# Changing a nanobody against ribosome hibernation promotion factor

The target is ribosome hibernation promotion factor from Spirochaetota, possibly a single domain of it: MTVRGIRYNPSDETREFLDKKLQKLQFAEGYLHDLDIVMTRETEGQGFHLDAKLHFSWGTIKMVSYDCYELYEGIELLTDKIEATARKEKSKIKEH

The starting nanobody, numbered straight along its chain: EVQLVESGGGLVQAGGSLRLSCVASGITLENRFMAWYRQPPGNERDWVATIEGSLTSYADSVKGRFTVSRDNAKNTLYLQMNSLEPEDTATYYCWDWDDSIWGQGTLVTVSS

Here is the predicted structure of the unmutated complex.
């Protein structure tokens, strides 16, 4: 997993919050090969665009994104979308 | 100085087709991880498709209808959109993963 910021440098607290929220992805450790996250501060206003690139062990790449004004709320909602996407992709391969 | 310029949007009836273009300058698109996103009116930007080398991926809502491709000689990314539905109405953006650069977008309106 990688985490990088564009026009924003994630603090240790922000990284820890993200890691905490990602703990709900333990179910996917066997098939979510890589997870890369970009936190981009928007040039207009004070919002963020959050992107996650999910690499599955069978080769599929899926992107999940979320626009937010409050970063920590955005991280929580982004991680919810990551979880939902990982569960959906697993169900497509007809195995529990 | 990286710039991405989208074009090809417009008004089209449901069932129709459009091809969007994204011309890049300041970067070479070959082997870059590039994506198309779209933002429906009043909603978040949603991922549509990605391309890296020959590897392509699509959101479920567009799979089988949209095709992303790249012309390295023209440094241009394309999105072929077929069987358009009103739900495809959005501003479409191309996006560069490495620099997180967005274009200005091109509006697609699909009428029923």
């Amino acid at each position: 997993m990688t985490v990088r910021g564009i026009r924003y440098n994630p603090s240790d607290e922000t990284r820890e919050f993200l890691d905490k929220k990602l703990q709900k992805l333990q179910f996917a450790e066997g098939y979510l090969h890589d997870l890369d996250i970009v936190m981009t501060r928007e040039t207009e206003g004070q919002g963020f665009h959050l992107d996650a690139k999910l690499h599955f062990s069978w080769g599929t790449i899926k992107m999940v994104s979320y626009d937010c004004y409050e970063l920590y709320e955005g991280i929580e909602l982004l991680t919810d979308k990551i979880e939902a996407t990982a569960r959906k992709e697993k169900s497509k391969i007809k195995e529990h | 100085e990286v710039q991405l310029v989208e074009s090809g949007g417009g008004l089209v009836q449901a069932g129709g087709s459009l091809r969007l273009s994204c011309v890049a300058s300041g970067i070479t698109l070959e082997n870059r991880f590039m994506a198309w996103y779209r933002q429906p009116p009043g909603n978040e930007r949603d991922w549509v498709a990605t391309i890296e080398g020959s590897l392509t991926s699509y959101a479920d809502s567009v799979k089988g209808r949209f095709t992303v491709s790249r012309d390295n000689a023209k440094n241009t990314l394309y999105l072929q959109m077929n069987s358009l539905e009103p739900e495809d109405t959005a501003t479409y953006y191309c996006w560069d993963w490495d620099d997180s650069i967005w274009g200005q977008g091109t509006l697609v309106t699909v009428s029923s």

All structures and binding effects here are computed, not measured, and may be mistaken.

## Step 1: Met34Val and Asp98Thr

True or false: with Met34Val in CDR1 and Asp98Thr in CDR3, is the binder predicted to bind less well than the starting design? False; predicted binding improves, and both changes are carried forward.

Position 34 has no steady contact with the target as either methionine or valine. Thr98 keeps the backbone hydrogen bond that Asp98 makes to the target's Arg4, a bond that needs no particular side chain. The contacts do not explain the gain, and neither change can be credited alone.

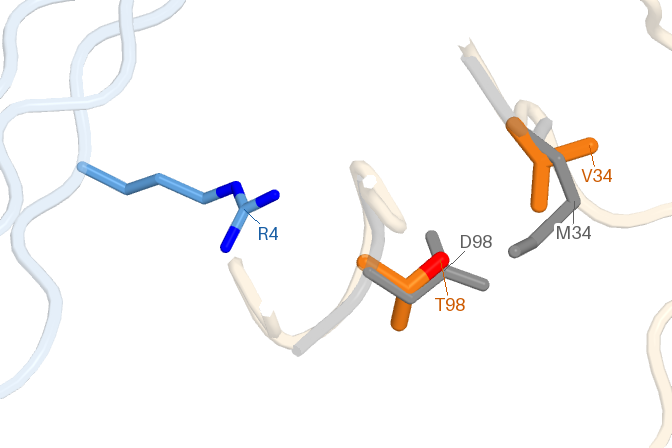
Asp98Thr and Met34Val with the target's Arg4, with old side chains in grey, new ones in orange and target residues in blue. Each close-up shows one of several predicted models, with close polar atoms joined by dashes; some don't hold up in repeat predictions, and the text doesn't count them.

## Step 2: Thr56Ala

Does Thr56Ala, in CDR2, favour or disfavour binding? It does neither: the prediction is about the same, so the best design so far keeps Thr56.

Neither residue makes steady contact with the target, which suggests that the threonine's hydroxyl and branching matter little here.

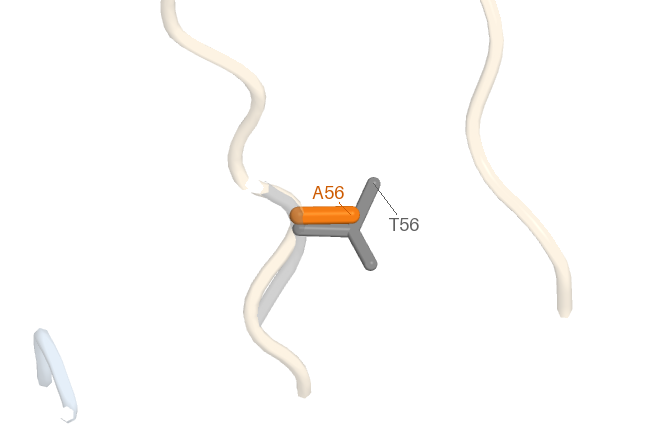
Thr56Ala, with no target residue near enough to be drawn.

## Step 3: Ala59Trp

Does Ala59Trp, in CDR2, make this a weaker binder? Yes, it is predicted to be far weaker, and Ala59 stays.

The alanine has no steady target contact, and the much larger tryptophan only grazes the target's Lys62. Its bulk may disturb the binder's neighbouring Tyr58 and Asp60, which both engage that lysine, though the contacts do not show this.

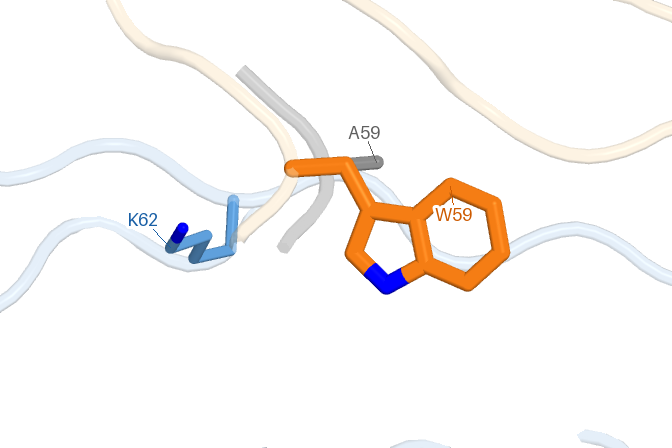
Ala59Trp with the target's Lys62.

## Step 4: Trp97Lys

True or false: with Trp97Lys, in CDR3, is the binder expected to bind less well than the best design so far? True, much less well, so the change is dropped.

Trp97 lies across the target's strands, against Asp36, Val38, Lys53 and Met63, and makes a backbone hydrogen bond to Arg4. With lysine, the binder cannot be placed reliably on the target. A thin, flexible side chain probably cannot replace that broad ring, and its positive charge may sit poorly near the target's Lys53 and Arg4.

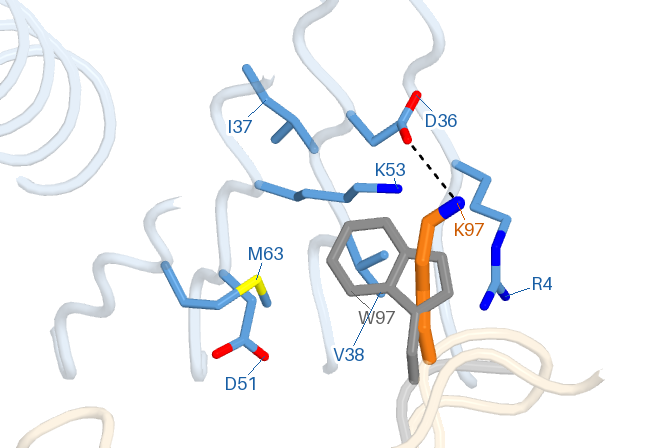
Trp97Lys with the target's Arg4, Asp36, Ile37, Val38, Asp51, Lys53 and Met63.

## Step 5: Leu55Arg and Ser100Arg

Do Leu55Arg in CDR2 and Ser100Arg in CDR3 favour or disfavour binding? They disfavour it in the prediction, and neither is kept.

Arg55 rests against the target's Ile61, as the leucine does. Ser100 touches the target's Ile6 and hydrogen-bonds to Thr40. Arg100 gives up Thr40, lies against Ile6 and Val38, and forms a salt bridge with Asp51, but it also brings positive charge close to Arg4.

Elsewhere, the binder's Tyr37 loses its hydrogen bond to Asp51, and Trp97 and Thr98 lose their backbone bonds to Arg4. The new salt bridge seems to come at too high a price, although Arg55 may share the blame.

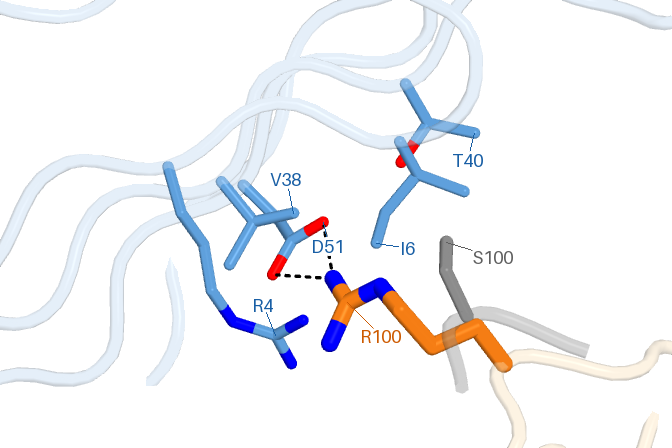
Ser100Arg with the target's Arg4, Ile6, Val38, Thr40 and Asp51.

## Step 6: Phe33Trp and Glu52Lys

Do Phe33Trp in CDR1 and Glu52Lys in CDR2 make this a weaker binder? Yes, far weaker by prediction, so both are discarded.

Phe33 sits against the target's Lys53, Ile61 and Met63, while Glu52 has no steady contact. The variant has no dependable modelled position. Tryptophan may be too large for the phenylalanine's space, or the charge reversal may be unwelcome on a face carrying several lysines. This step cannot separate the two.

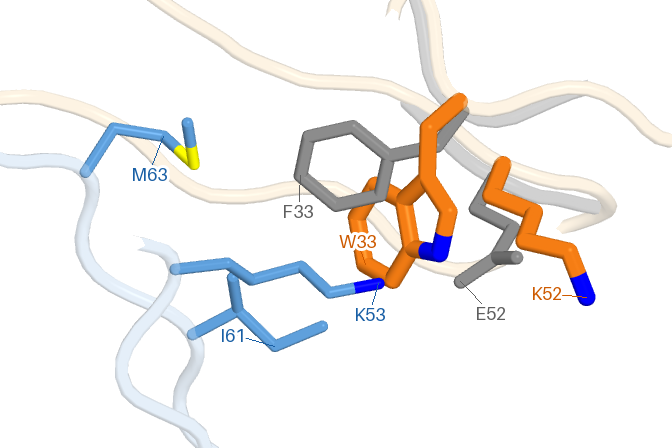
Phe33Trp and Glu52Lys, laid onto the earlier design's pose, with the target's Lys53, Ile61 and Met63.

## Step 7: Asp99Tyr and Ser100Asn

True or false: with Asp99Tyr and Ser100Asn, both in CDR3, does predicted binding fall below that of the best design so far? True, far below, and the pair is set aside.

Asp99 only brushes the target's Ile6, while Ser100 fits against Ile6 and Thr40 and hydrogen-bonds to the latter. After the changes, the binder's placement is uncertain. Like arginine, asparagine may be too large for the serine's spot, but the tyrosine could equally be responsible.

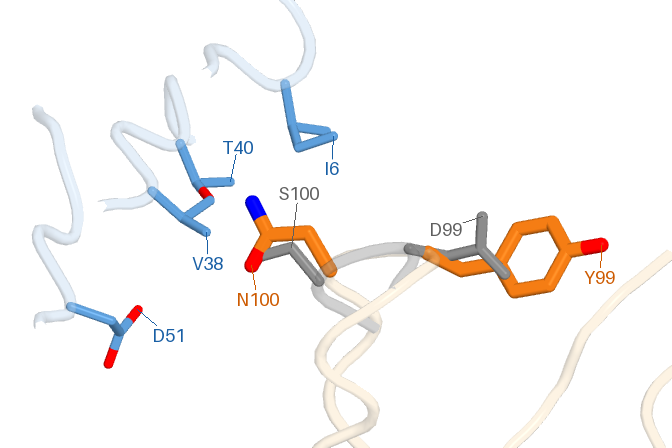
Ser100Asn and Asp99Tyr, laid onto the earlier design's pose, with the target's Ile6, Val38, Thr40 and Asp51.

## Step 8: Ala59Lys and Trp95Leu

Do Ala59Lys in CDR2 and Trp95Leu in CDR3 favour or disfavour binding? They are predicted to disfavour it strongly, and neither is carried forward.

Trp95 covers the target's Asp51 and Met63, whereas Ala59 makes no steady contact. No trustworthy arrangement emerges for the variant. Leucine may leave a gap where the ring lay, and lysine again puts a large side chain at position 59. Either could account for the loss.

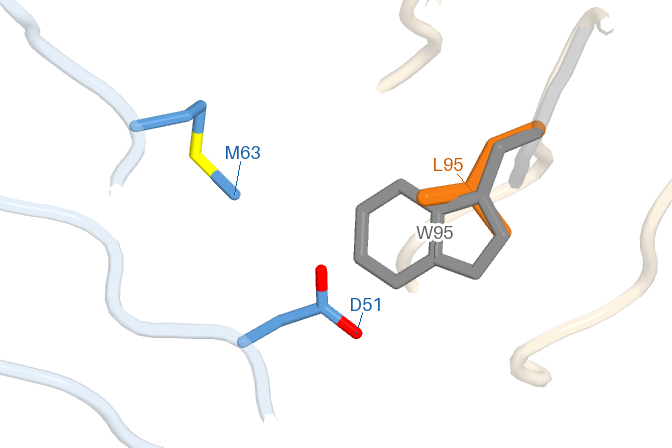
Trp95Leu, laid onto the earlier design's pose, with the target's Asp51 and Met63.

## Step 9: Ser57Asn

Does Ser57Asn, in CDR2, make this a weaker binder? No, it is predicted to be stronger, and Asn57 joins the best design so far.

Both residues lie against the target's Ile61 and hydrogen-bond to its backbone. The longer amide may reach that strand with better geometry, but the contacts themselves show no difference.

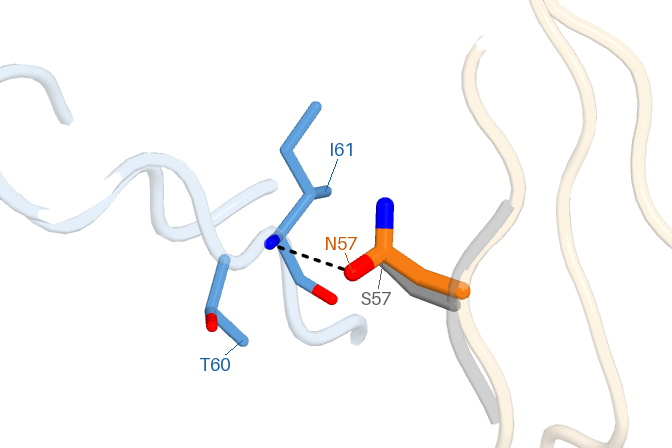
Ser57Asn with the target's Thr60 and Ile61.

## Step 10: Asn57Asp

True or false: with Asn57Asp, is the binder expected to bind less well than the best design so far? True, it is expected to be weaker, so Asn57 stays.

Aspartate keeps the packing and the hydrogen bond at the target's Ile61, and also touches Thr60. It has nearly the same shape as asparagine, so the likely cost is chemical: a charged group is harder to strip of water, and it lacks the amide's hydrogen-bond donor.

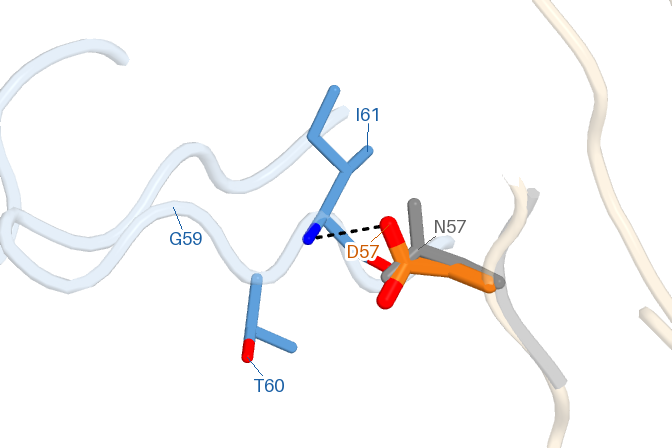
Asn57Asp with the target's Gly59, Thr60 and Ile61.

## Step 11: Phe33Tyr and Asn57Phe

Do Phe33Tyr and Asn57Phe favour or disfavour binding? They heavily disfavour predicted binding, and both are rejected.

The variant cannot be positioned with any certainty. A phenylalanine side chain cannot make the hydrogen bond that Asn57 forms with the backbone of the target's Ile61. Tyrosine adds a hydroxyl to a ring that sits among the target's Lys53, Ile61 and Met63, where it may lack room or a partner. Their separate effects are unknown.

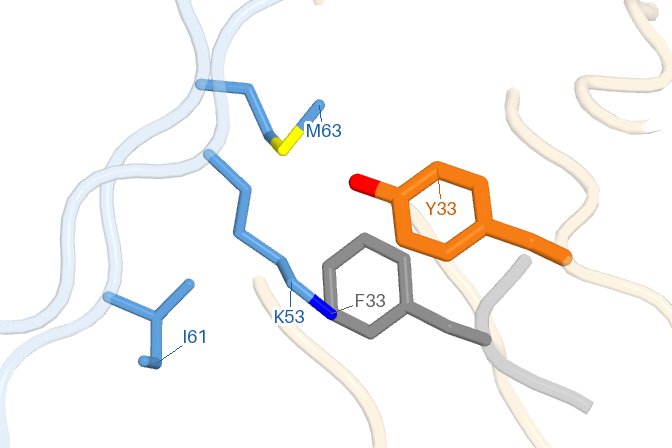
Phe33Tyr with the target's Lys53, Ile61 and Met63.

## Step 12: Phe33Leu and Asn57Asp

Do Phe33Leu and Asn57Asp make this a weaker binder? Yes, the modelled binding is much weaker, and neither is kept.

Leu33 still touches the target's Lys53 but no longer reaches Ile61 or Met63. Asp57 leaves Ile61 for a salt bridge with the target's Lys62, while the binder's Asp60 loses its own bridge to that lysine. The binder's Arg45 also loses its bridge to Asp67, though Trp97 gains contact with the target's Ala52.

Asn57Asp alone costs less in step 10, which suggests that losing the ring at position 33 adds to the damage.

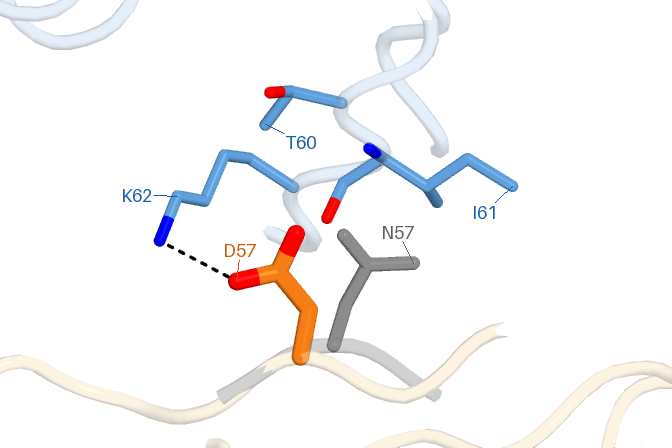
Asn57Asp with the target's Thr60, Ile61 and Lys62.

## Step 13: Asp99Leu

True or false: with Asp99Leu, in CDR3, is the binder predicted to bind less well than the best design so far? False; it is predicted to bind far better, and Leu99 is carried forward.

Leucine, like aspartate, makes only glancing contact with the target's Ile6, so the contacts do not explain the gain. Removing a charge near that hydrophobic residue may help, or the loop may settle better. Tyrosine also removes the charge in step 7, but it is bulkier and comes with Ser100Asn, so that result is no clean test.

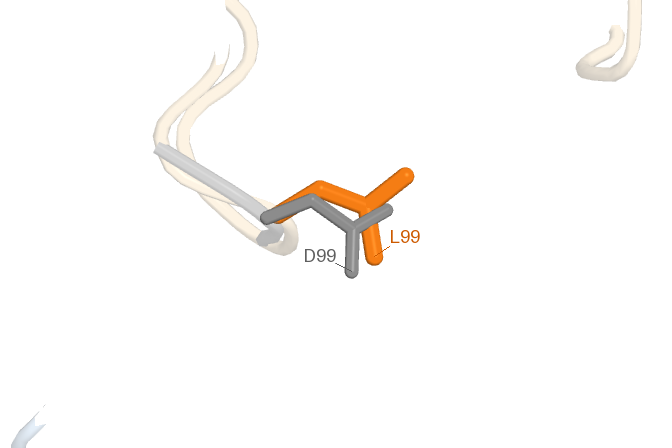
Asp99Leu, with no target residue near enough to be drawn.

## Step 14: Leu55Tyr

Does Leu55Tyr, in CDR2, favour or disfavour binding? It sharply disfavours it in the prediction, so Leu55 remains.

In the best design so far, Leu55 lightly touches the target's Gly59 and Ile61. With tyrosine, no reliable complex is modelled. Even this lightly engaged position may have little tolerance for a rigid ring.

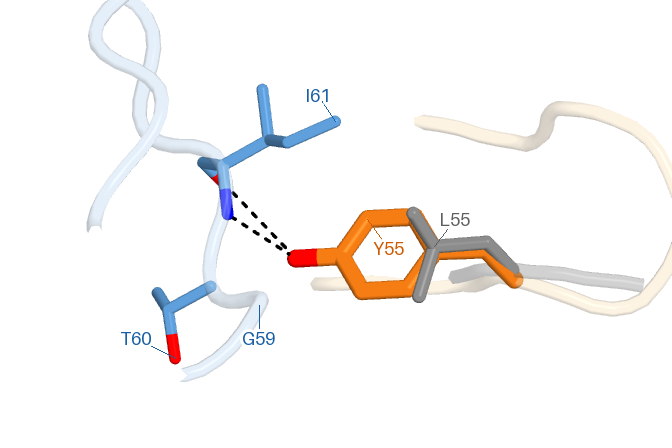
Leu55Tyr with the target's Gly59, Thr60 and Ile61.

## Step 15: Asn57Ser and Thr98Val

Do Asn57Ser in CDR2 and Thr98Val in CDR3 make this a weaker binder? Yes, it is computed to be far weaker, and both are dropped.

Ser57 keeps the hydrogen bond to the backbone of the target's Ile61 but no longer packs against that residue. Val98 keeps the backbone bond to the target's Arg4. The binder's Thr50 also loses contact with Met63. Undoing step 9 plausibly explains part of the fall, and losing the threonine's hydroxyl may add to it.

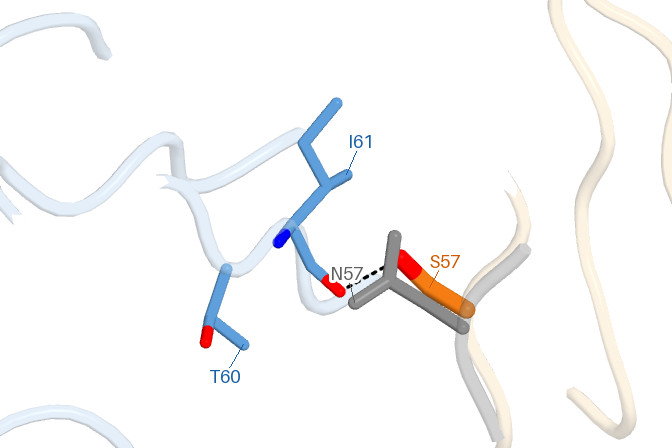
Asn57Ser with the target's Thr60 and Ile61.

## Step 16: Leu55Phe

True or false: with Leu55Phe, is the binder expected to bind less well than the best design so far? True, much less well, and the leucine stays.

Phe55 loses the leucine's light touch on the target's Gly59 and Ile61. Farther away, the binder's Tyr37 loses its hydrogen bond to Asp51 and Trp102 comes off His49, suggesting that the whole binder shifts. Since phenylalanine and tyrosine both fare badly, the ring is a likelier cause than tyrosine's hydroxyl.

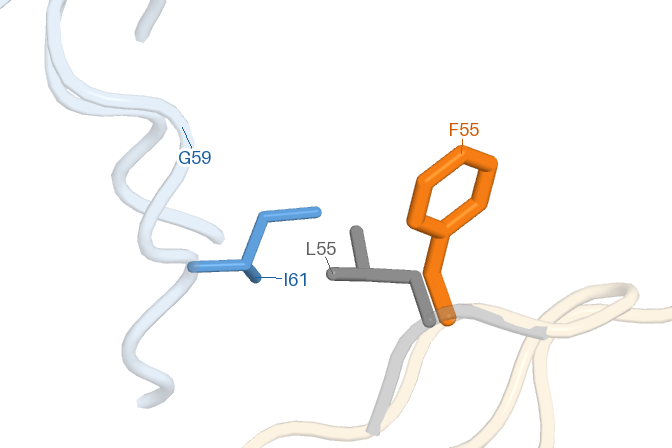
Leu55Phe with the target's Gly59 and Ile61.

## The resulting design

The best design overall comes from step 13 and carries Met34Val, Ser57Asn, Asp98Thr and Asp99Leu. It is predicted to bind far better than the starting design, with a confidently modelled interface.

Its sequence is: EVQLVESGGGLVQAGGSLRLSCVASGITLENRFVAWYRQPPGNERDWVATIEGSLTNYADSVKGRFTVSRDNAKNTLYLQMNSLEPEDTATYYCWDWTLSIWGQGTLVTVSS

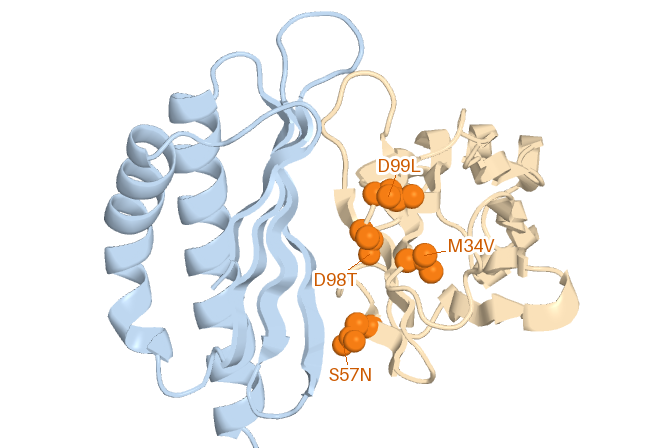
The whole final complex, with the target in pale blue, the binder in pale orange and the side chains that differ from the start as orange spheres.

## What this target wants from a binder

The predictions favour aromatic cover over the target's strands. The binder's Phe33, Trp47, Trp95 and Trp97 gather around the target's Met63 and reach Val38, Lys53 and Ile61 between them. The clearest evidence is for tryptophan at 97, followed by phenylalanine at 33; Trp95 is changed only as part of a pair.

Around this core, they favour a neutral amide at 57 for the backbone of the target's Ile61, and a small hydroxyl at 100 for Thr40. Binder positions 97 and 98 hold Arg4 through backbone bonds. Leucine is favoured over aspartate at 99, and Val34 with Thr98 helps as a pair, for reasons the contacts leave open.

The framework contributes too, though no step changes these residues. The binder's Tyr37 bonds to Asp51, Trp102 rests on His49, and Arg45 pairs with Asp51 and Asp67. Its Glu44 and Asp60 meet the target's Lys62 and the helical Lys81, Lys88 and Lys92.

The predictions argue against rings at 55, bulk at 59, a negative charge at 57 and lysine at 97. Larger residues at 100 also look risky, although they appear only in pairs. Each variant that adds a salt bridge while losing established contacts is predicted to bind more weakly.